A methionine on a target helix sits at the centre of this site, where side chains from several binder strands meet. The target is a lipid-binding serum glycoprotein N-terminal domain-containing protein from Biomphalaria glabrata, and the binder is an 80-residue minibinder. Every structure and effect reported here is computed, not measured.

Target sequence: MASYRHVLLALIPVALWWMCQEIQTDKTFAVNLAIDSTSLYEFMKDPRNLPKIHPKIRQVSNLQVEGQVTKFNFTESYLLINLTFPMTLEADDTNLVLNYQTASSVADVKVDLYIKKLTRPQQSTMGSARPTVSVDGRLTIKAWRILSYMTCSQLVHIWTSTLMATSAFIPGS

Starting binder: DDEYDIRSSGTVRLPAENFGLPQGDYYFLHITRKKTGFAAAILVPEEVAKDPEKFKAKVRELKDASDDDLKRKAYKAVLN

The binder's first strand pairs with a target strand, T11 and R13 making backbone hydrogen bonds to target N32 and A30. Binder V12, F28 and Y75 gather around the methionine, M164.

Candidate 1 is L14F/N18Q. Binder L14 has no steady target contact, while loop residue N18 rests against target S153. With the pair in place, the binder is predicted to bind far worse. No reliable pose emerges, so contacts cannot show which replacement is responsible.

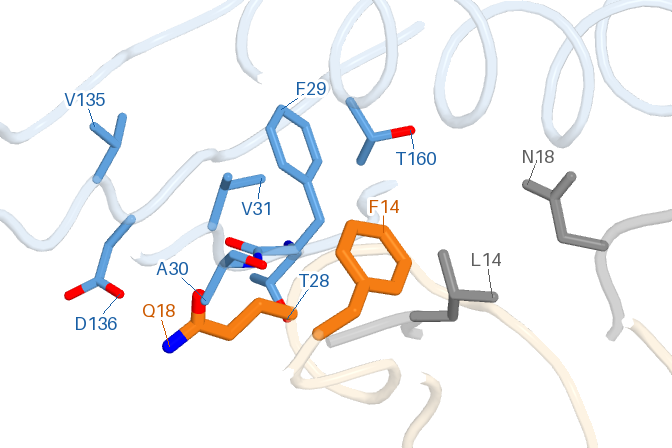
L14F/N18Q laid onto the earlier pose near target F29, A30 and V31, with old side chains gray, new ones orange and target residues blue. Only one of the repeated predictions is pictured each time, with dashes for its possible hydrogen bonds; the text follows the consensus of the predictions, so the two can differ.

Candidate 2, T11S, changes a residue that hydrogen bonds to target N32 through both backbone and side chain. Its modelled binding is on par with that of the start, which is retained. Serine makes the same bonds, suggesting that threonine's methyl group adds little.

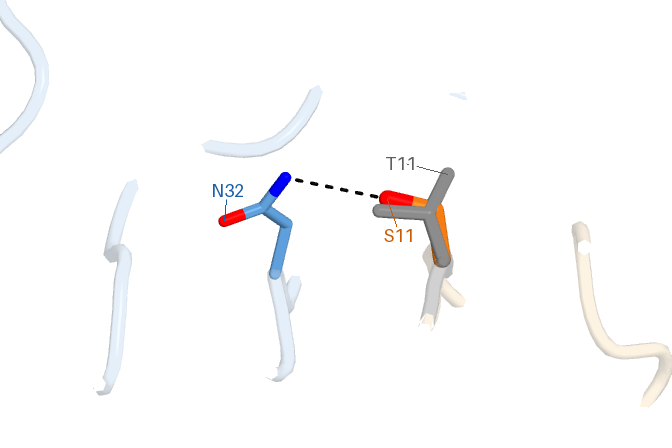
T11S beside target N32.

Candidate 3 is F28W/Y75F. Binder F28 contacts target L33 and M164; Y75 lies against H157 and M164 and hydrogen bonds to H157 and T160. Computed binding goes down sharply, and the pose becomes uncertain. Extra bulk at 28 or the missing hydroxyl at 75 could be the cause.

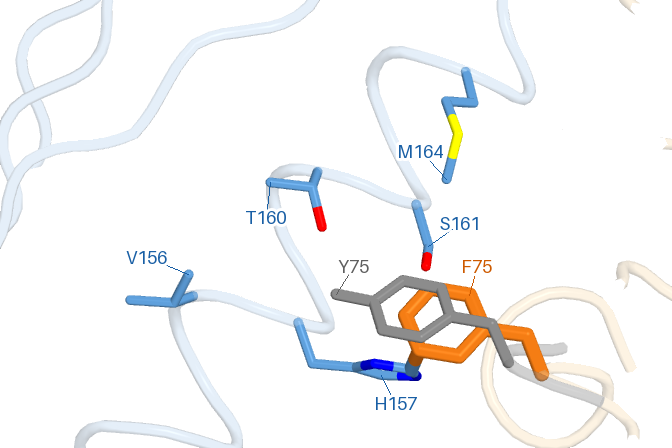
Y75F near target H157, T160 and M164.

Candidate 4, P15K/F19Y, alters the binder loop, where P15 meets target K27, T28 and V156, and F19 meets Q154 and H157. Predicted affinity falls steeply, with no dependable placement. Losing proline may loosen the loop, though its effect is not isolated.

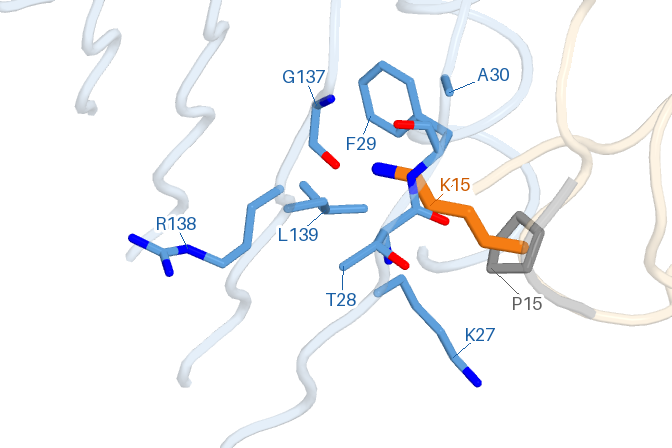
P15K laid onto the earlier pose near target K27, T28 and F29.

Candidate 5 is S8N/G10K, on the first strand. Binder S8 grazes target S128, and G10 grazes N32. With these replacements, the binder is expected to bind much worse. The complex is no longer confidently placed; perhaps larger side chains crowd the strand pairing.

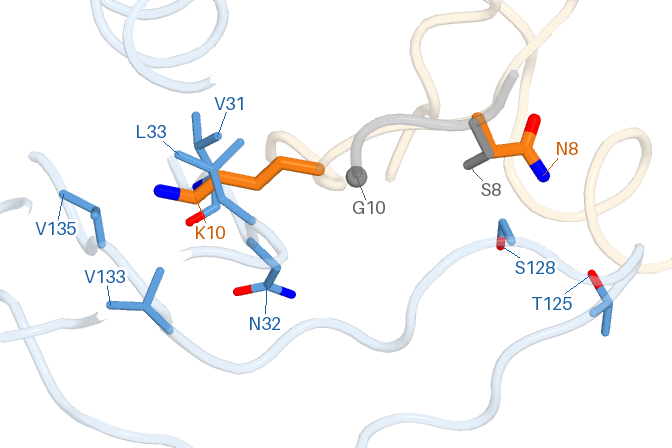
S8N/G10K laid onto the earlier pose near target N32, L33 and S128.

Candidate 6, F28L, replaces only the second-strand ring that touches target L33 and M164. Its predicted binding is far weaker than that of the start. No convincing pose remains, which suggests that hydrophobicity alone is insufficient and the ring's size or shape matters.

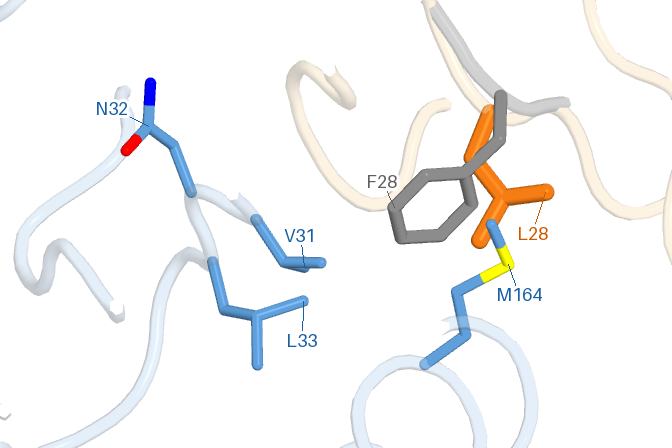
F28L laid onto the earlier pose near target L33 and M164.

Candidate 7, F19M/F28Y, changes that ring again, along with the loop residue against target Q154 and H157. Modelled binding drops a long way, and the pose is unreliable. A hydroxyl may be unwelcome beside nonpolar L33 and M164, although F19M could also contribute.

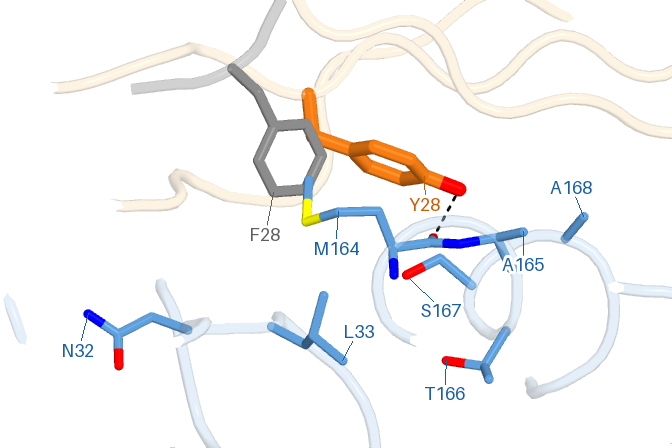
F28Y near target L33, M164 and S167.

Candidate 8 is F19K, replacing the phenylalanine against target Q154 and H157. Predicted affinity goes up, and this becomes the best design so far. Lysine keeps the H157 contact. A flexible, charged side chain may suit this polar stretch of helix, but the contacts alone do not explain the gain.

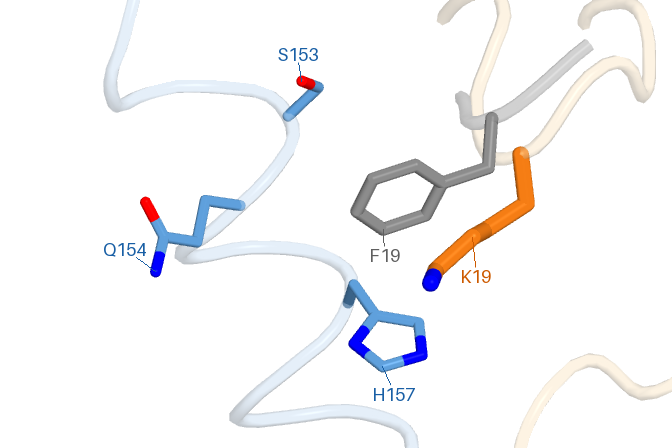
F19K beside target S153, Q154 and H157.

Candidate 9 adds Y4F/H30N. Binder Y4 has no lasting target contact, and H30, on the second strand, only brushes target M164. With both in place, the binder is predicted to bind better, and they are carried forward with F19K. N30 hydrogen bonds to the backbone of M164, while F4 still makes no steady contact. The new bond is a plausible reason, though neither replacement is tested alone.

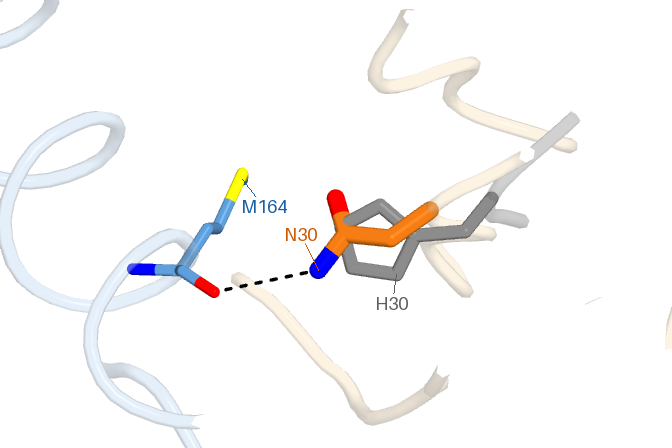
H30N beside target M164.

Candidate 10 is T11E/V12L. Binder T11 bonds to target N32, and V12 nestles among V31, T160 and M164. Computed binding is weaker than that of the best design so far. E11 keeps the N32 bonds and reaches target P131, but L12 loses V31, and binder P15 leaves K27 and V156. Leucine may fit less well between strand and helix, outweighing contacts gained elsewhere.

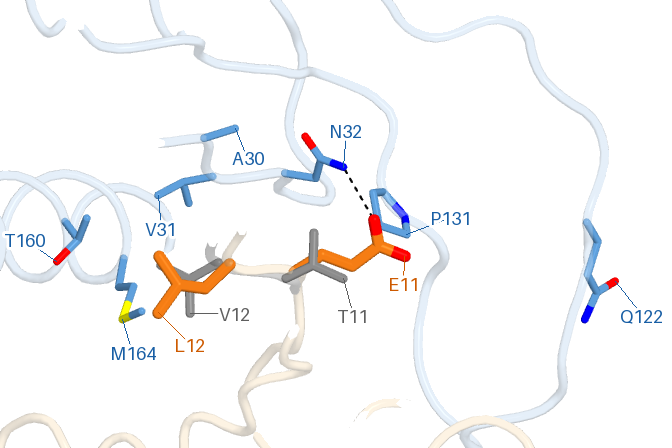
T11E/V12L among target V31, N32, P131, T160 and M164.

Candidate 11 is R13A/E17D. Binder R13 pairs with and rests on target A30, while loop residue E17 skims S153. Predicted binding goes down. Both positions keep those contacts, but binder P15 loses target T28 and N18 loses a bond it now makes to the S153 backbone, as A16 and K19 gain contacts. The cost may come indirectly from this loop rearrangement.

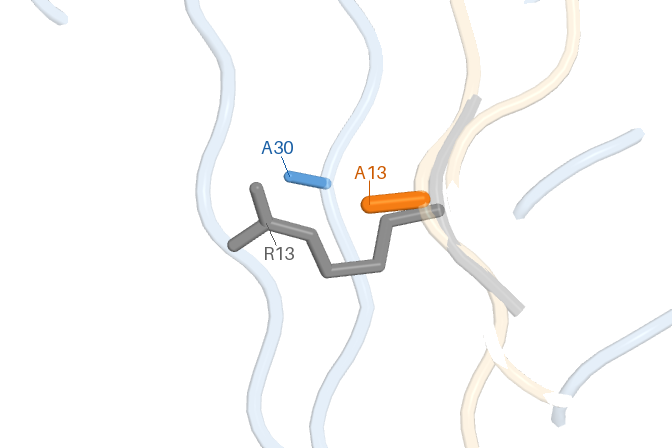
R13A beside target A30.

Candidate 12 is N18Y/K19T. Binder N18 hydrogen bonds to the backbone and side chain of target S153, and K19 lies along H157. Predicted affinity falls greatly. Y18 touches S153 without those bonds, T19 loses H157, and the pose shifts, separating binder P15 from target K27 and T28. The original pair probably helps hold the loop against the helix.

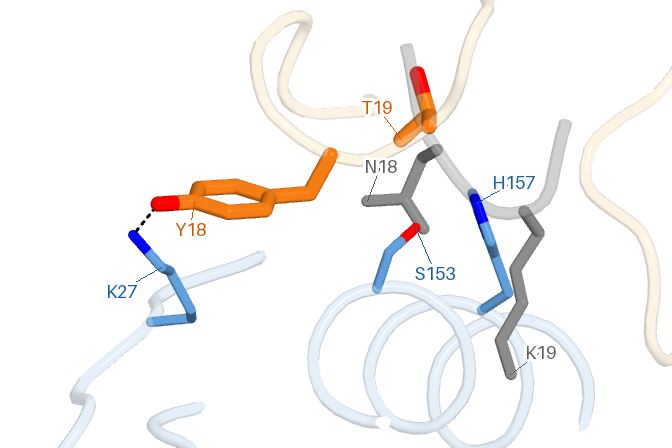
N18Y/K19T near target K27, S153 and H157, with the old binder laid onto the new pose.

Candidate 13, S9V, changes a first-strand serine in light contact with target A34, S128 and A129. With valine there, the binder is expected to bind worse. V9 settles against target M126 and S128, but binder P15 loses T28 and N18 loses its bond to the S153 backbone. The added packing seems to come at the loop's expense.

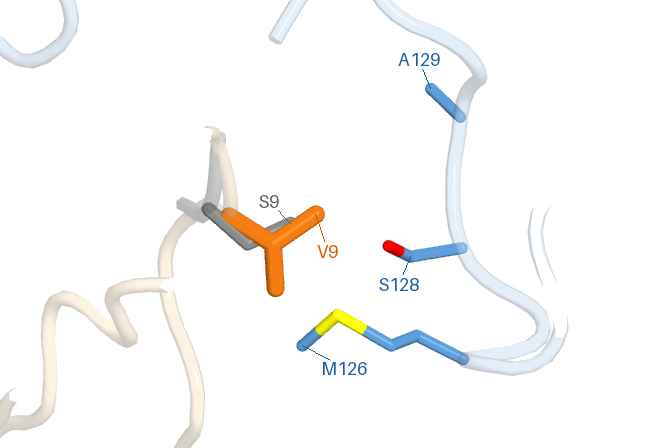
S9V beside target M126, S128 and A129.

Candidate 14 is A41P/K50H. Binder A41, on the third strand, just reaches target M164, and K50, on the first helix, just reaches T125. Modelled binding is weaker than that of the best design so far. P41 presses on M164, H50 remains marginal, and binder P15 loses target T28 despite gains elsewhere. Proline lacks a backbone NH and may disturb the strand.

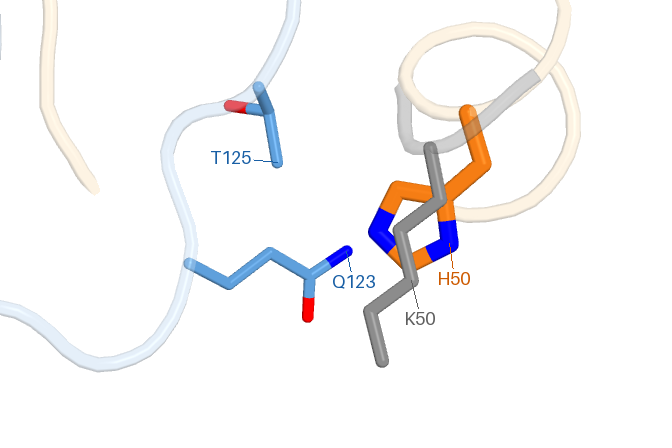
K50H near target Q123 and T125.

Candidate 15, T11Y/Y75S, replaces the partner of target N32 and the tyrosine spanning H157, T160 and M164. Computed binding drops sharply, leaving no trustworthy pose. Serine is probably too short to cover that helix face, though bulk at 11 may also hurt.

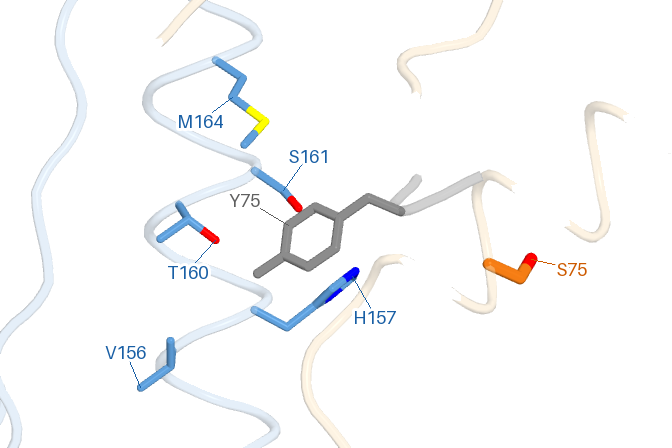
Y75S laid onto the earlier pose near target H157, T160 and M164.

Candidate 16 is S8Q/A41L. Binder S8 now lightly touches target S167, as A41 does M164. Predicted affinity goes far down. Q8 hydrogen bonds to S167 and L41 lies against M164, but binder N30 loses its bond to the M164 backbone. Crowding there is a possible cause; as with proline, closer contact from position 41 accompanies a poorer prediction.

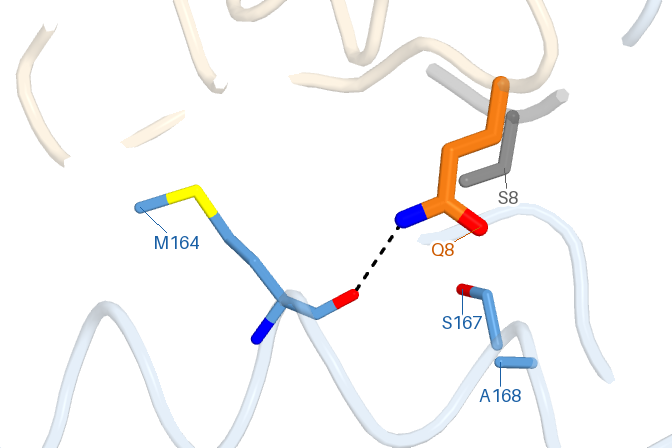
S8Q near target M164, S167 and A168.

Candidate 17, Y75E, changes only the fourth-strand tyrosine that engages target H157, T160 and M164. With glutamate in place, the binder is predicted to bind far worse. It has no credible pose, probably because a charged carboxylate cannot stand in for the ring against the helix.

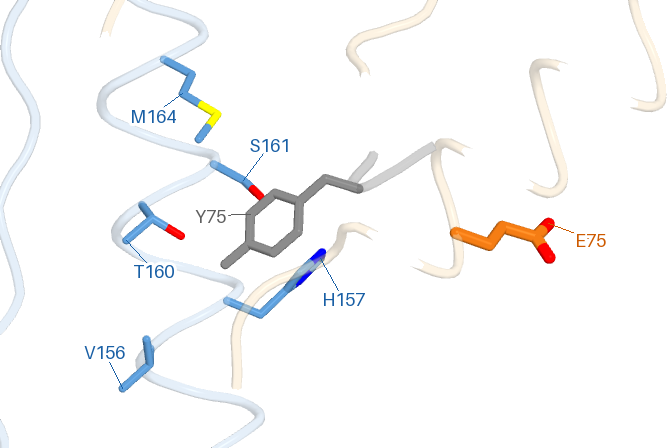
Y75E laid onto the earlier pose near target H157, T160 and M164.

The best design overall is Y4F/F19K/H30N, with a confidently modelled interface and predicted binding far better than that of the start.

Final binder: DDEFDIRSSGTVRLPAENKGLPQGDYYFLNITRKKTGFAAAILVPEEVAKDPEKFKAKVRELKDASDDDLKRKAYKAVLN

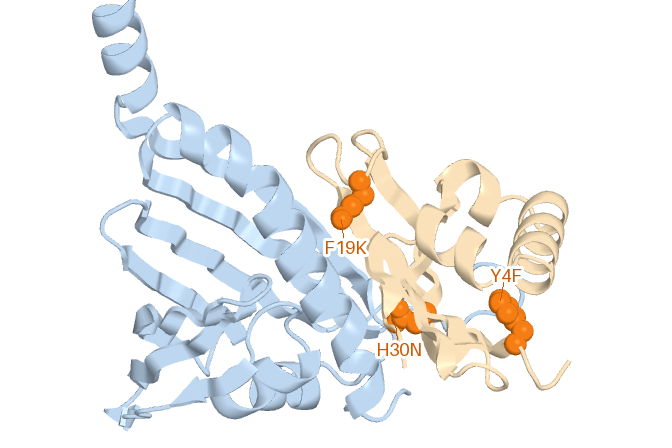
The whole final complex, with the target pale blue, the binder pale orange and the Y4F/F19K/H30N side chains as orange spheres.

The predictions favor a binder that pairs its first strand with target A30 and N32 and closely fits M164. Binder position 11 accepts threonine or serine, and V12 bridges the target's strand and helix. The clearest preferences, each backed by a single replacement, are phenylalanine at 28, against L33 and M164, and tyrosine at 75, across H157, T160 and M164. In the binder loop, lysine is favored over phenylalanine at 19.

Paired replacements give more tentative support to proline at 15 and to asparagines at 18 and 30, whose short amides bond to target S153 and the M164 backbone. Binder Y27 and P52 also meet the target loop at T125, M126 and S128, but remain untested.

The predictions argue against replacing the aromatics at 28 and 75, against valine at 9 and, less certainly, against larger side chains at 8, 10, 12 and 41. Added packing is not favored when it disturbs the binder loop or costs a hydrogen bond to the target's backbone.